# Mutating a minibinder against the glycine cleavage system H protein

The target is the glycine cleavage system H protein of Phenylobacterium zucineum, or possibly one domain of it.

Target sequence: MRFTKDHEWVALDGDVATIGITAHAAEQLGDVVFVEVPEVGRQVKAGDAFAVVESVKAASDVYAPVTGEVVEANEALSGAPETVNAEPEAGGWFAKVRVADPAELDGLMDKAAYDAFVANS

Starting minibinder, 68 residues: SPLTPEERKREYRKAIRLAIRFLHEQGASDATIVETMKRFIEATAESYDFSSATVIAAAERLLPAVRQ

Folding the sequences together gives this model.
């Protein structure tokens, strides 16, 4: 699992990356009341805002950590946005992207680097 | 400078949250807030590429938090 400075996580299985927000981000947001996931078939570039998460405290963009095509989106989050709080790094995933450039993951943090990043924030 | 589509969506969500707080601060009942916001959202959400039903449900989820 790889991590961004914007608190997204990435789990690669073959050429398909599953993407969500970290447990830290979900905790900092508080109760999630709204999620918009990207449309299947959308082309994204690393750094694009491609989803929205809203809590009782704030609305935030979710940024694509990799370049590619959205091949799945977790539509269940529309009806059950609290899943992001309950299972942020499991059932609370947002989208799956078929990665155009796997080398982009080499620039992301591993868990130890991310934990240090959060501790120093 | 122009907002991206995602920034426009985020600003719309922020505006909805602020409107609910404003109505609450003016003394509107929860029922009045829900009806007012439902009418507004039904008129506006599609121009921001949102489902009205999803935005209304989110507004209803926000209402208990506004009272705190």
């Amino acid at each position: 699992m790889r991590f961004t400075k914007d608190h997204e996580w990435v789990a690669l299985d073959g050429d398909v990356a599953t993407i969500g927000i970290t447990a830290h981000a979900a905790e900092q947001l508080g109760d999630v009341v709204f999620v918009e996931v990207p449309e299947v078939g959308r082309q994204v570039k690393a750094g694009d805002a491609f989803a929205v998460v809203e809590s009782v405290k704030a609305a935030s963009d979710v940024y694509a950590p990799v370049t590619g095509e959205v091949v799945e989106a977790n539509e269940a989050l529309s009806g059950a946005p609290e899943t992001v709080n309950a299972e942020p790094e499991a059932g609370g995933w947002f989208a799956k992207v078929r990665v155009a450039d796997p080398a982009e993951l080499d620039g992301l943090m591993d868990k130890a680097a991310y934990d240090a990043f959060v501790a120093n924030s | 400078s122009p907002l991206t589509p995602e920034e426009r969506k985020r600003e719309y969500r922020k505006a909805i949250r602020l409107a609910i707080r404003f109505l609450h601060e003016q003394g509107a009942s929860d029922a009045t807030i829900v009806e007012t916001m439902k009418r507004f959202i039904e008129a506006t959400a599609e121009s921001y590429d949102f489902s009205s039903a999803t935005v209304i449900a989110a507004a209803e989820r926000l209402l208990p938090a506004v009272r705190q």

The site lies mainly on target strands, including Val33 to Glu36, Glu54, Ser55 and Ala58 to Asp61. It also takes in loop residues such as Asp31 and Val56, and helical residues around Ser78 and Pro81. All structures and outcomes here are computational predictions, not measurements.

Each step mutates the current lead, the best design so far, and only mutations that improve on it are carried forward. The first lead is the starting design, which cannot be placed on the target with confidence.

## Step 1: R13L

Q: What happens when leucine replaces Arg13 in the binder's first helix?

A: Predicted binding is essentially unchanged, so the starting design stays. Leu13 is modelled against target Phe34, Glu54 and Ala59, but acquiring these contacts brings no clear advantage.

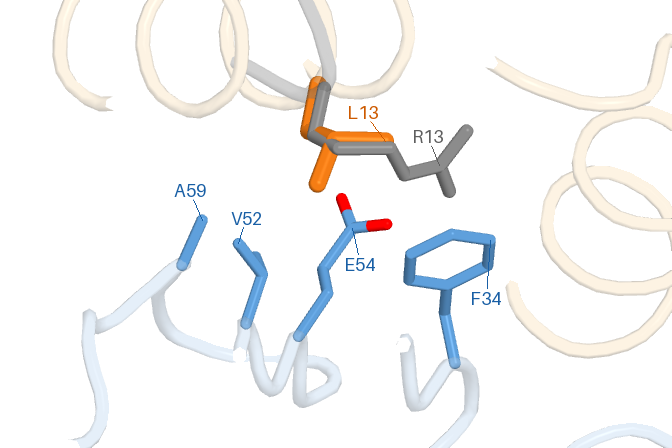
R13L is shown with the old side chain in gray, the new one in orange, and target Phe34, Val52, Glu54 and Ala59 in blue. Only one of the repeated predictions is pictured each time, with dashes for its possible hydrogen bonds; some don't hold up in repeat predictions, and the text doesn't count them.

## Step 2: R10K

Q: Does it matter if Arg10, on the same helix, becomes lysine?

A: The mutation is predicted to be neutral and is not kept. It conserves the positive charge, and neither version has a reliable pose from which to read contacts.

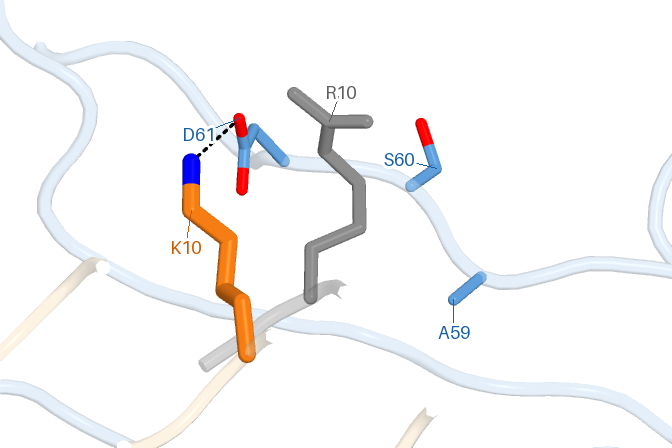
R10K appears with target Ala59, Ser60 and Asp61.

## Step 3: R17K/A58M/L62V

Q: How does R17K in helix 1 fare together with A58M/L62V in helix 3?

A: The combination is predicted to be beneficial and becomes the current lead. The binder now has a defined pose. Its Lys17 forms a salt bridge with target Glu54, hydrogen-bonds to the Ser55 backbone and lies against Glu54 and Val56. Binder Met58 covers target Val33 and Phe34, while binder Val62 meets Val33 and Val56. A charge pair beside hydrophobic packing plausibly suits this surface, though no single mutation can be credited.

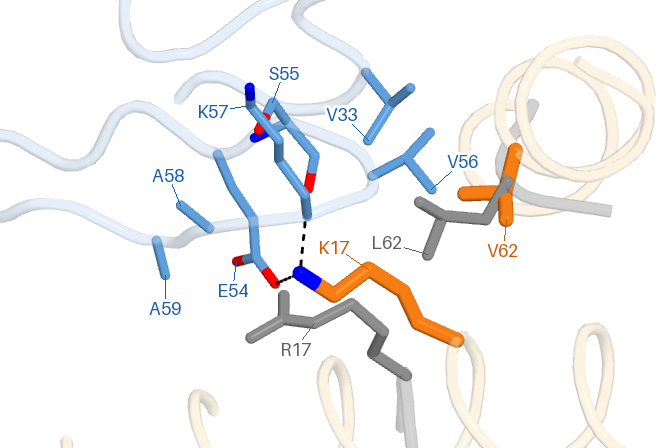
R17K/L62V is shown with target residues including Val33, Glu54, Ser55 and Val56.

## Step 4: K9Q/R10I

Q: What follows when binder Lys9 becomes glutamine and Arg10 becomes isoleucine?

A: Predicted binding is greatly reduced, and the pair is discarded. In the current lead, Lys9 forms a salt bridge with target Glu36, and Arg10 with target Asp61. The uncharged variant has no dependable pose. Lost charge pairing is a likely cause, but this step cannot divide the blame.

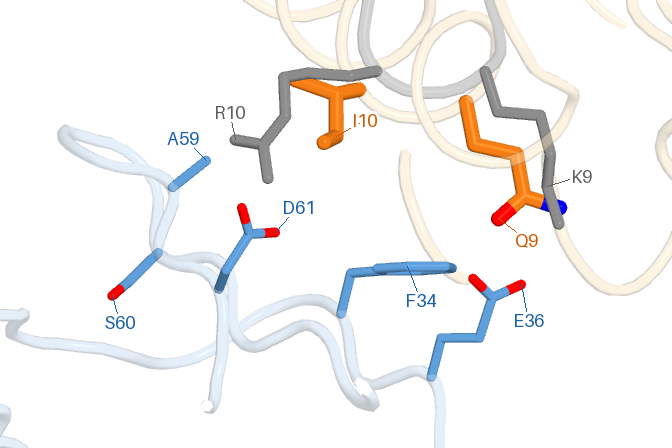
K9Q/R10I is laid onto the earlier design's pose, near target residues including Glu36 and Asp61.

## Step 5: K14F

Q: How does phenylalanine compare with Lys14 in helix 1?

A: It is inferior by the score, so lysine stays. Lys14 only grazes target Glu54, and Phe14 finds no lasting contact. The contacts explain little, although a positive charge near this acidic surface may be useful.

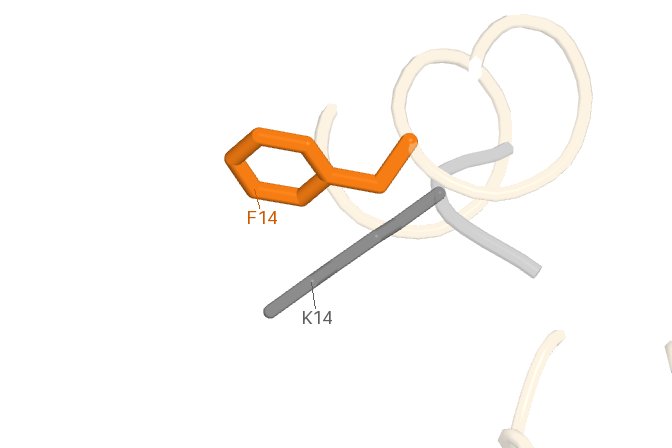
K14F is shown with the old binder laid onto the new pose and no target residue close enough to draw.

## Step 6: R21I

Q: Farther along helix 1, what does exchanging Arg21 for isoleucine do?

A: It is predicted to be helpful and joins the current lead. Both side chains merely brush target Val56, and binder Lys17 loses its packing against target Glu54, so the contacts do not account for the gain.

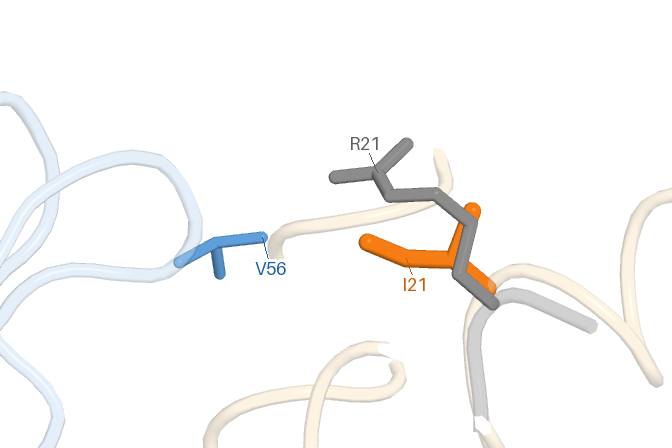
R21I is drawn beside target Val56.

## Step 7: M58Y

Q: What is the effect of tyrosine in place of binder Met58?

A: It is predicted to destabilize the complex severely, and methionine is retained. Tyr58 still covers target Val33 and Phe34 and adds a hydrogen bond to Glu54. Elsewhere, binder Lys9 loses its salt bridge to Glu36, and binder Arg13 and Phe50 lose their packing on Glu54 and Phe34, respectively. The rigid ring may disturb neighbors that flexible methionine accommodates.

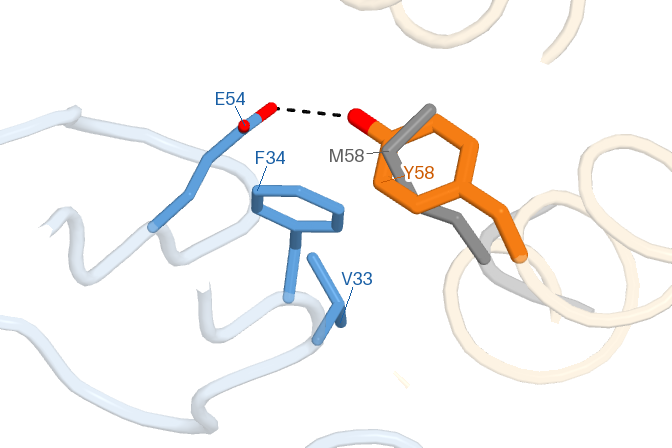
M58Y appears with target Val33, Phe34 and Glu54.

## Step 8: R10Y

Q: And what if tyrosine replaces binder Arg10?

A: This is predicted to be very harmful and is dropped. Tyr10 rests on target Ala59 but gives up the salt bridge to Asp61. Packing apparently cannot substitute for that charge pair, which agrees with step 4.

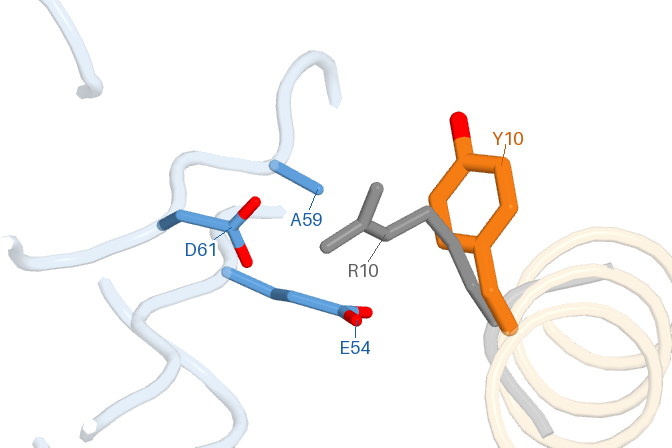
R10Y is shown with target Glu54, Ala59 and Asp61.

## Step 9: R13M

Q: How does the current lead respond when its Arg13 becomes methionine?

A: Predicted binding is sharply reduced, so arginine stays. Arg13 lies against target Phe34 and Glu54 and forms a salt bridge with the latter, whereas the mutant cannot be placed reliably. Methionine is also long and flexible, which suggests that the missing charged tip matters.

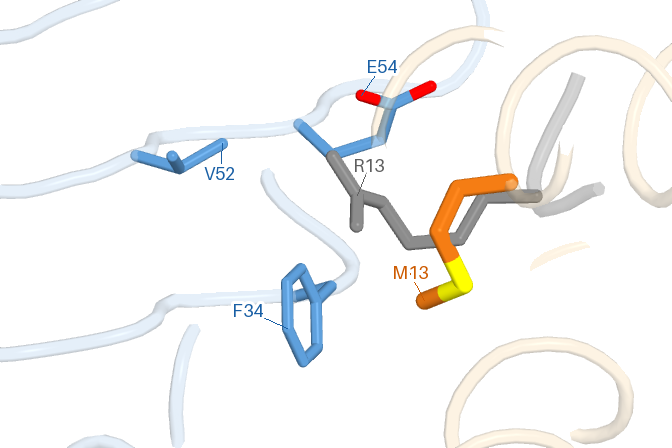
R13M is drawn with target Phe34, Val52 and Glu54.

## Step 10: T54R

Q: What comes of changing Thr54 in the binder's third helix to arginine?

A: The mutation is predicted to stabilize the complex and is carried forward. Threonine scarcely reaches target Phe34. The longer arginine packs against it, hydrogen-bonds to the Val35 backbone and forms a salt bridge with Glu36. Binder Lys9 loses its own bridge to Glu36, but the new contacts seem to outweigh that loss.

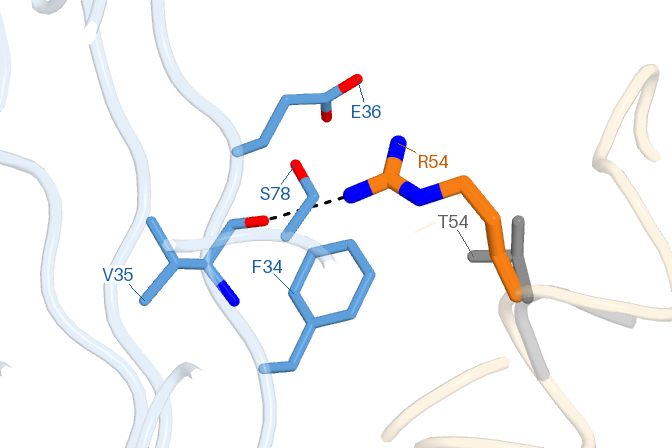
T54R appears with target Phe34, Val35, Glu36 and Ser78.

## Step 11: R61N

Q: How does asparagine perform in place of Arg61 in helix 3?

A: It is predicted to be deleterious and is set aside. Asn61 preserves the packing on target Val33 and Pro81 and the hydrogen bond to the Val33 backbone, but loses the one to the Gly79 backbone. Binder Arg54 also loses its salt bridge to target Glu36. Asparagine is probably too short to span both backbone sites.

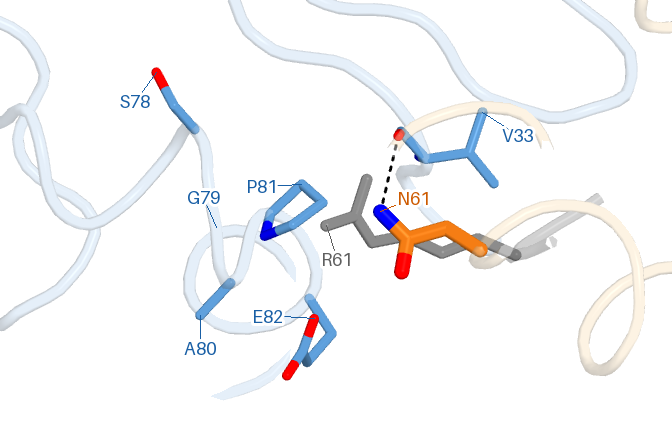
R61N is shown with target residues including Val33, Gly79 and Pro81.

## Step 12: K17H

Q: What does histidine do in place of binder Lys17?

A: The variant is far inferior by the score and is not kept. Lys17 pairs with target Glu54, bonds to the Ser55 backbone and leans on Val56; with histidine, no trustworthy pose emerges. Being shorter and mostly uncharged, histidine is unlikely to reproduce that arrangement.

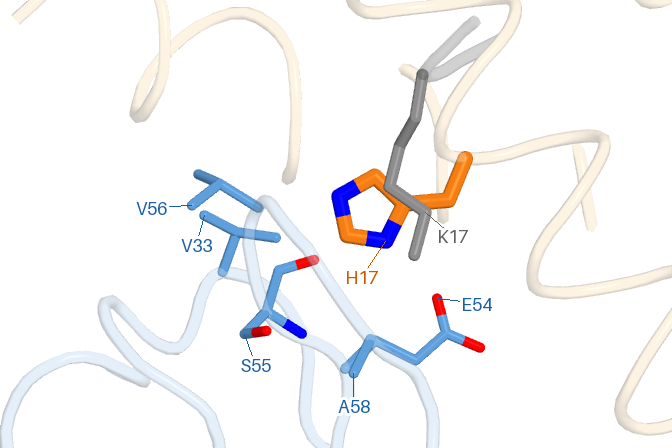
K17H is drawn with target residues including Glu54, Ser55 and Val56.

## Step 13: P64A/A65V

Q: Near the end of helix 3, what if Pro64 becomes alanine and Ala65 becomes valine?

A: Predicted binding is improved, giving a new current lead. Val65 packs against target Asp31 and Val56, which Ala65 only skims. Position 64 makes no stable contact either way, though removing proline may steady the helix. Either mutation, or both, could be responsible.

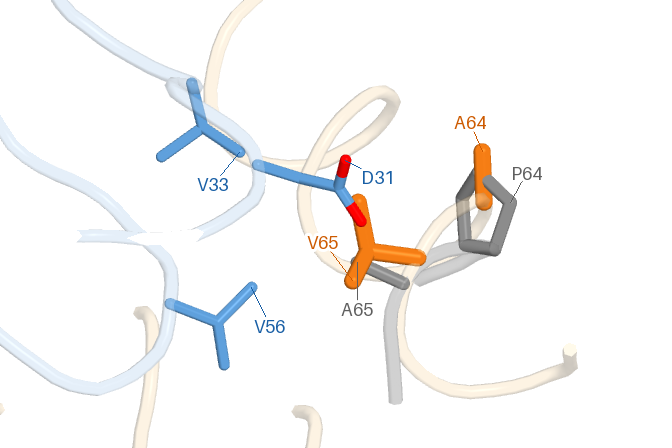
P64A/A65V appears with target Asp31, Val33 and Val56.

## Step 14: I33V

Q: What is the result of shortening Ile33 in the binder's second helix to valine?

A: The change is predicted to be harmless but offers no gain, so Ile33 remains. Neither residue has a persistent contact with the target, consistent with the lack of effect.

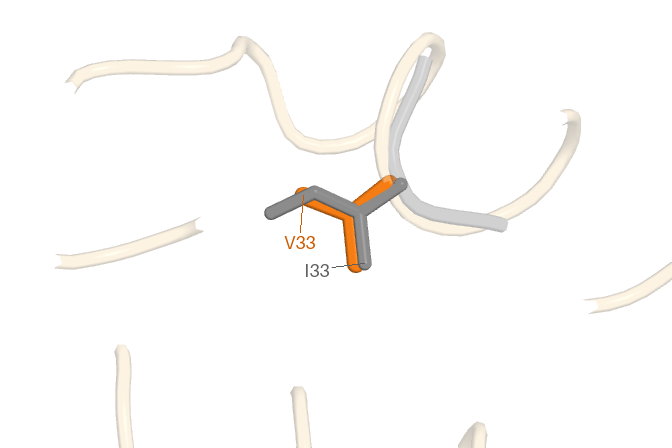
I33V is shown with no target residue near enough to draw.

## Step 15: F50V

Q: How does the design fare when Phe50, in a binder loop, becomes valine?

A: It is superior by the score and takes over as the current lead. Phe50 rests on target Phe34, whereas Val50 has no steady partner, and binder Ile21 also loses packing on target Val56. These losses leave the improvement unexplained.

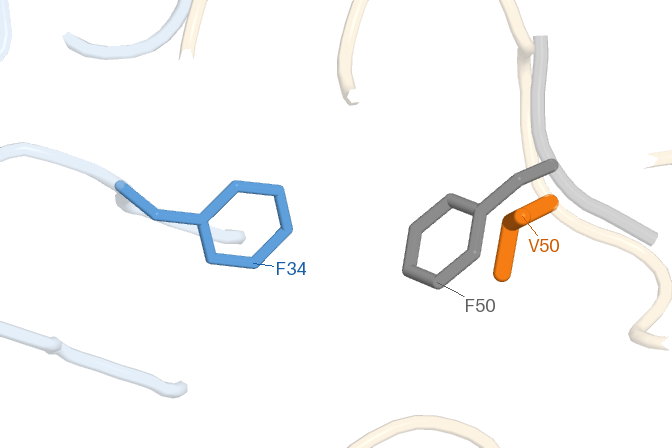
F50V is drawn with target Phe34.

## Step 16: I21V

Q: What happens if binder Ile21 is trimmed to valine?

A: Predicted binding is about the same, and isoleucine stays. Either residue touches target Val56 only lightly. Binder Lys17 gains a hydrogen bond to the backbone of target Ala58 and loses its packing on Glu54, which the current lead has regained since step 6.

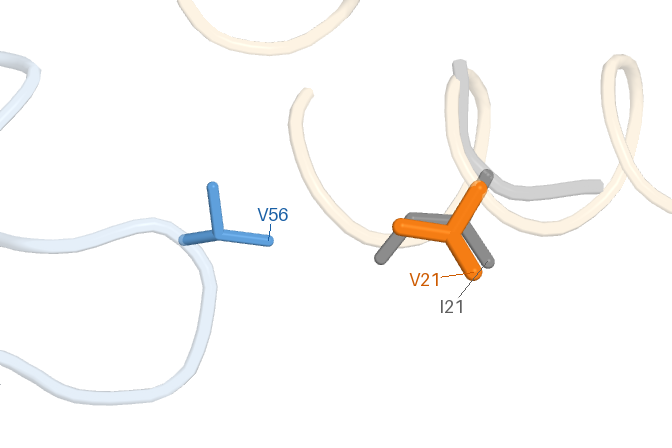
V21 and I21 of the I21V mutation appear beside target Val56.

## Step 17: K17L/V65F

Q: What do leucine at binder position 17 and phenylalanine at 65 do together?

A: They are predicted to be strongly deleterious, and neither is adopted. Leu17 still meets target Val56 but loses the Glu54 salt bridge and packing, along with the Ser55 backbone bond. Phe65 keeps valine's partners, target Asp31 and Val56, while binder Val62 loses contact with Val56. Losing lysine's amino group would fit step 12, but the bulk of Phe65 may contribute too.

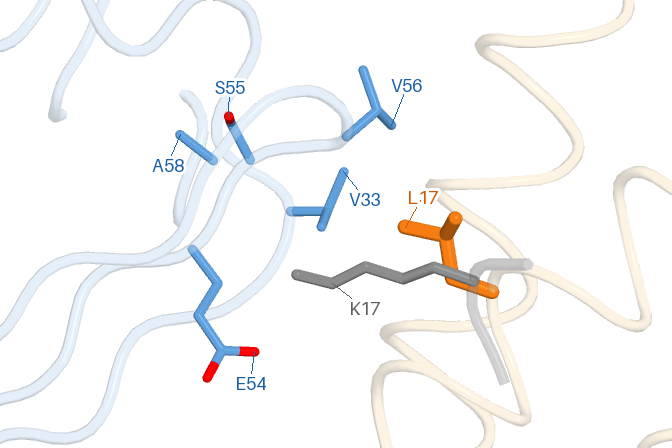
K17L is shown with target residues including Glu54, Ser55 and Val56.

## Step 18: R13P

Q: What follows from putting proline in place of binder Arg13?

A: It is predicted to destabilize the complex greatly and is rejected. Pro13 retains contact with target Phe34 but none with Glu54, and binder Lys17 also stops packing on Glu54. Binder Arg10 moves its packing from target Ala59 to Ala49 and bonds to that residue's backbone. Target Glu36 gains a salt bridge from binder Lys9 and is relieved of nearby binder Glu6. These shifts apparently cannot offset the lost Glu54 bridge, and proline may also distort the helix.

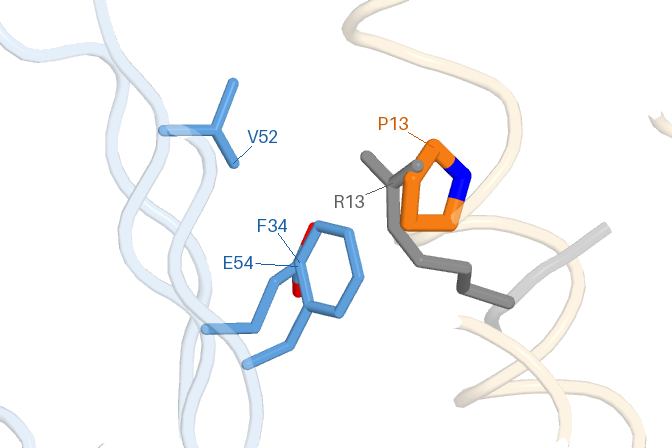
R13P is drawn with target Phe34, Val52 and Glu54.

## Step 19: R13I

Q: How does isoleucine compare with binder Arg13?

A: Predicted binding is much reduced, so the current lead stands. Ile13 packs on target Phe34 and Glu54 but cannot form the salt bridge. Binder Glu6 leaves target Glu36 and pairs with target Arg42, binder Lys9 pairs with Glu36, and binder Lys17 bonds to the Val56 backbone. Meanwhile, binder Arg10 loses its packing on target Ala59, and binder Arg61 its bond to the Ser78 backbone. As with methionine and proline, the missing charge is the likely cause. Leucine's neutrality in step 1 may reflect a starting design with no settled interface to lose.

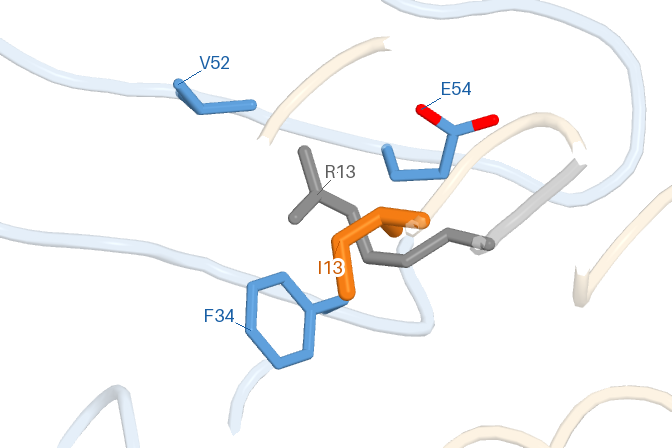
R13I appears with target Phe34, Val52 and Glu54.

## The final design

The best design is the lead from step 15, carrying R17K/R21I/F50V/T54R/A58M/L62V/P64A/A65V. It is far superior to the start by the score, and its interface is predicted with confidence.

Final sequence: SPLTPEERKREYRKAIKLAIIFLHEQGASDATIVETMKRFIEATAESYDVSSARVIAMAERVLAVVRQ

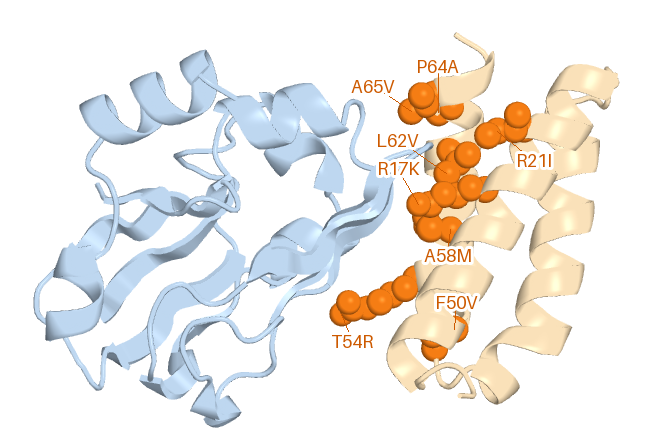
The final complex is shown with the target in pale blue, the binder in pale orange, and side chains that differ from the start as orange spheres.

## What this target wants from a binder

The predictions favor long, positively charged side chains along helix 1. Binder Arg10 pairs with target Asp61, while binder Arg13 and Lys17 both pair with Glu54. They also pack against target Ala59, Phe34 and Val56, respectively, and Lys17 bonds to the Ser55 backbone.

On helix 3, they favor moderately sized hydrophobic residues: Met58 on target Val33 and Phe34, Val62 on target Val33 and Val56, and Val65 on target Asp31 and Val56. Arginine supplies reach beside them, with binder Arg61 bonding to the backbones of target Val33, Ser78 and Gly79. Binder Arg54 is favored too, although its partners vary: in the final model it hydrogen-bonds to target Ser78 rather than pairing with Glu36.

The predictions argue against removing the charge at binder positions 10, 13 or 17 once the interface has formed, and against phenylalanine at 14, tyrosine at 58 or asparagine at 61. They prefer Ile21 and Val50 to the original residues for reasons the contacts do not reveal. A new contact is best judged alongside whatever it displaces.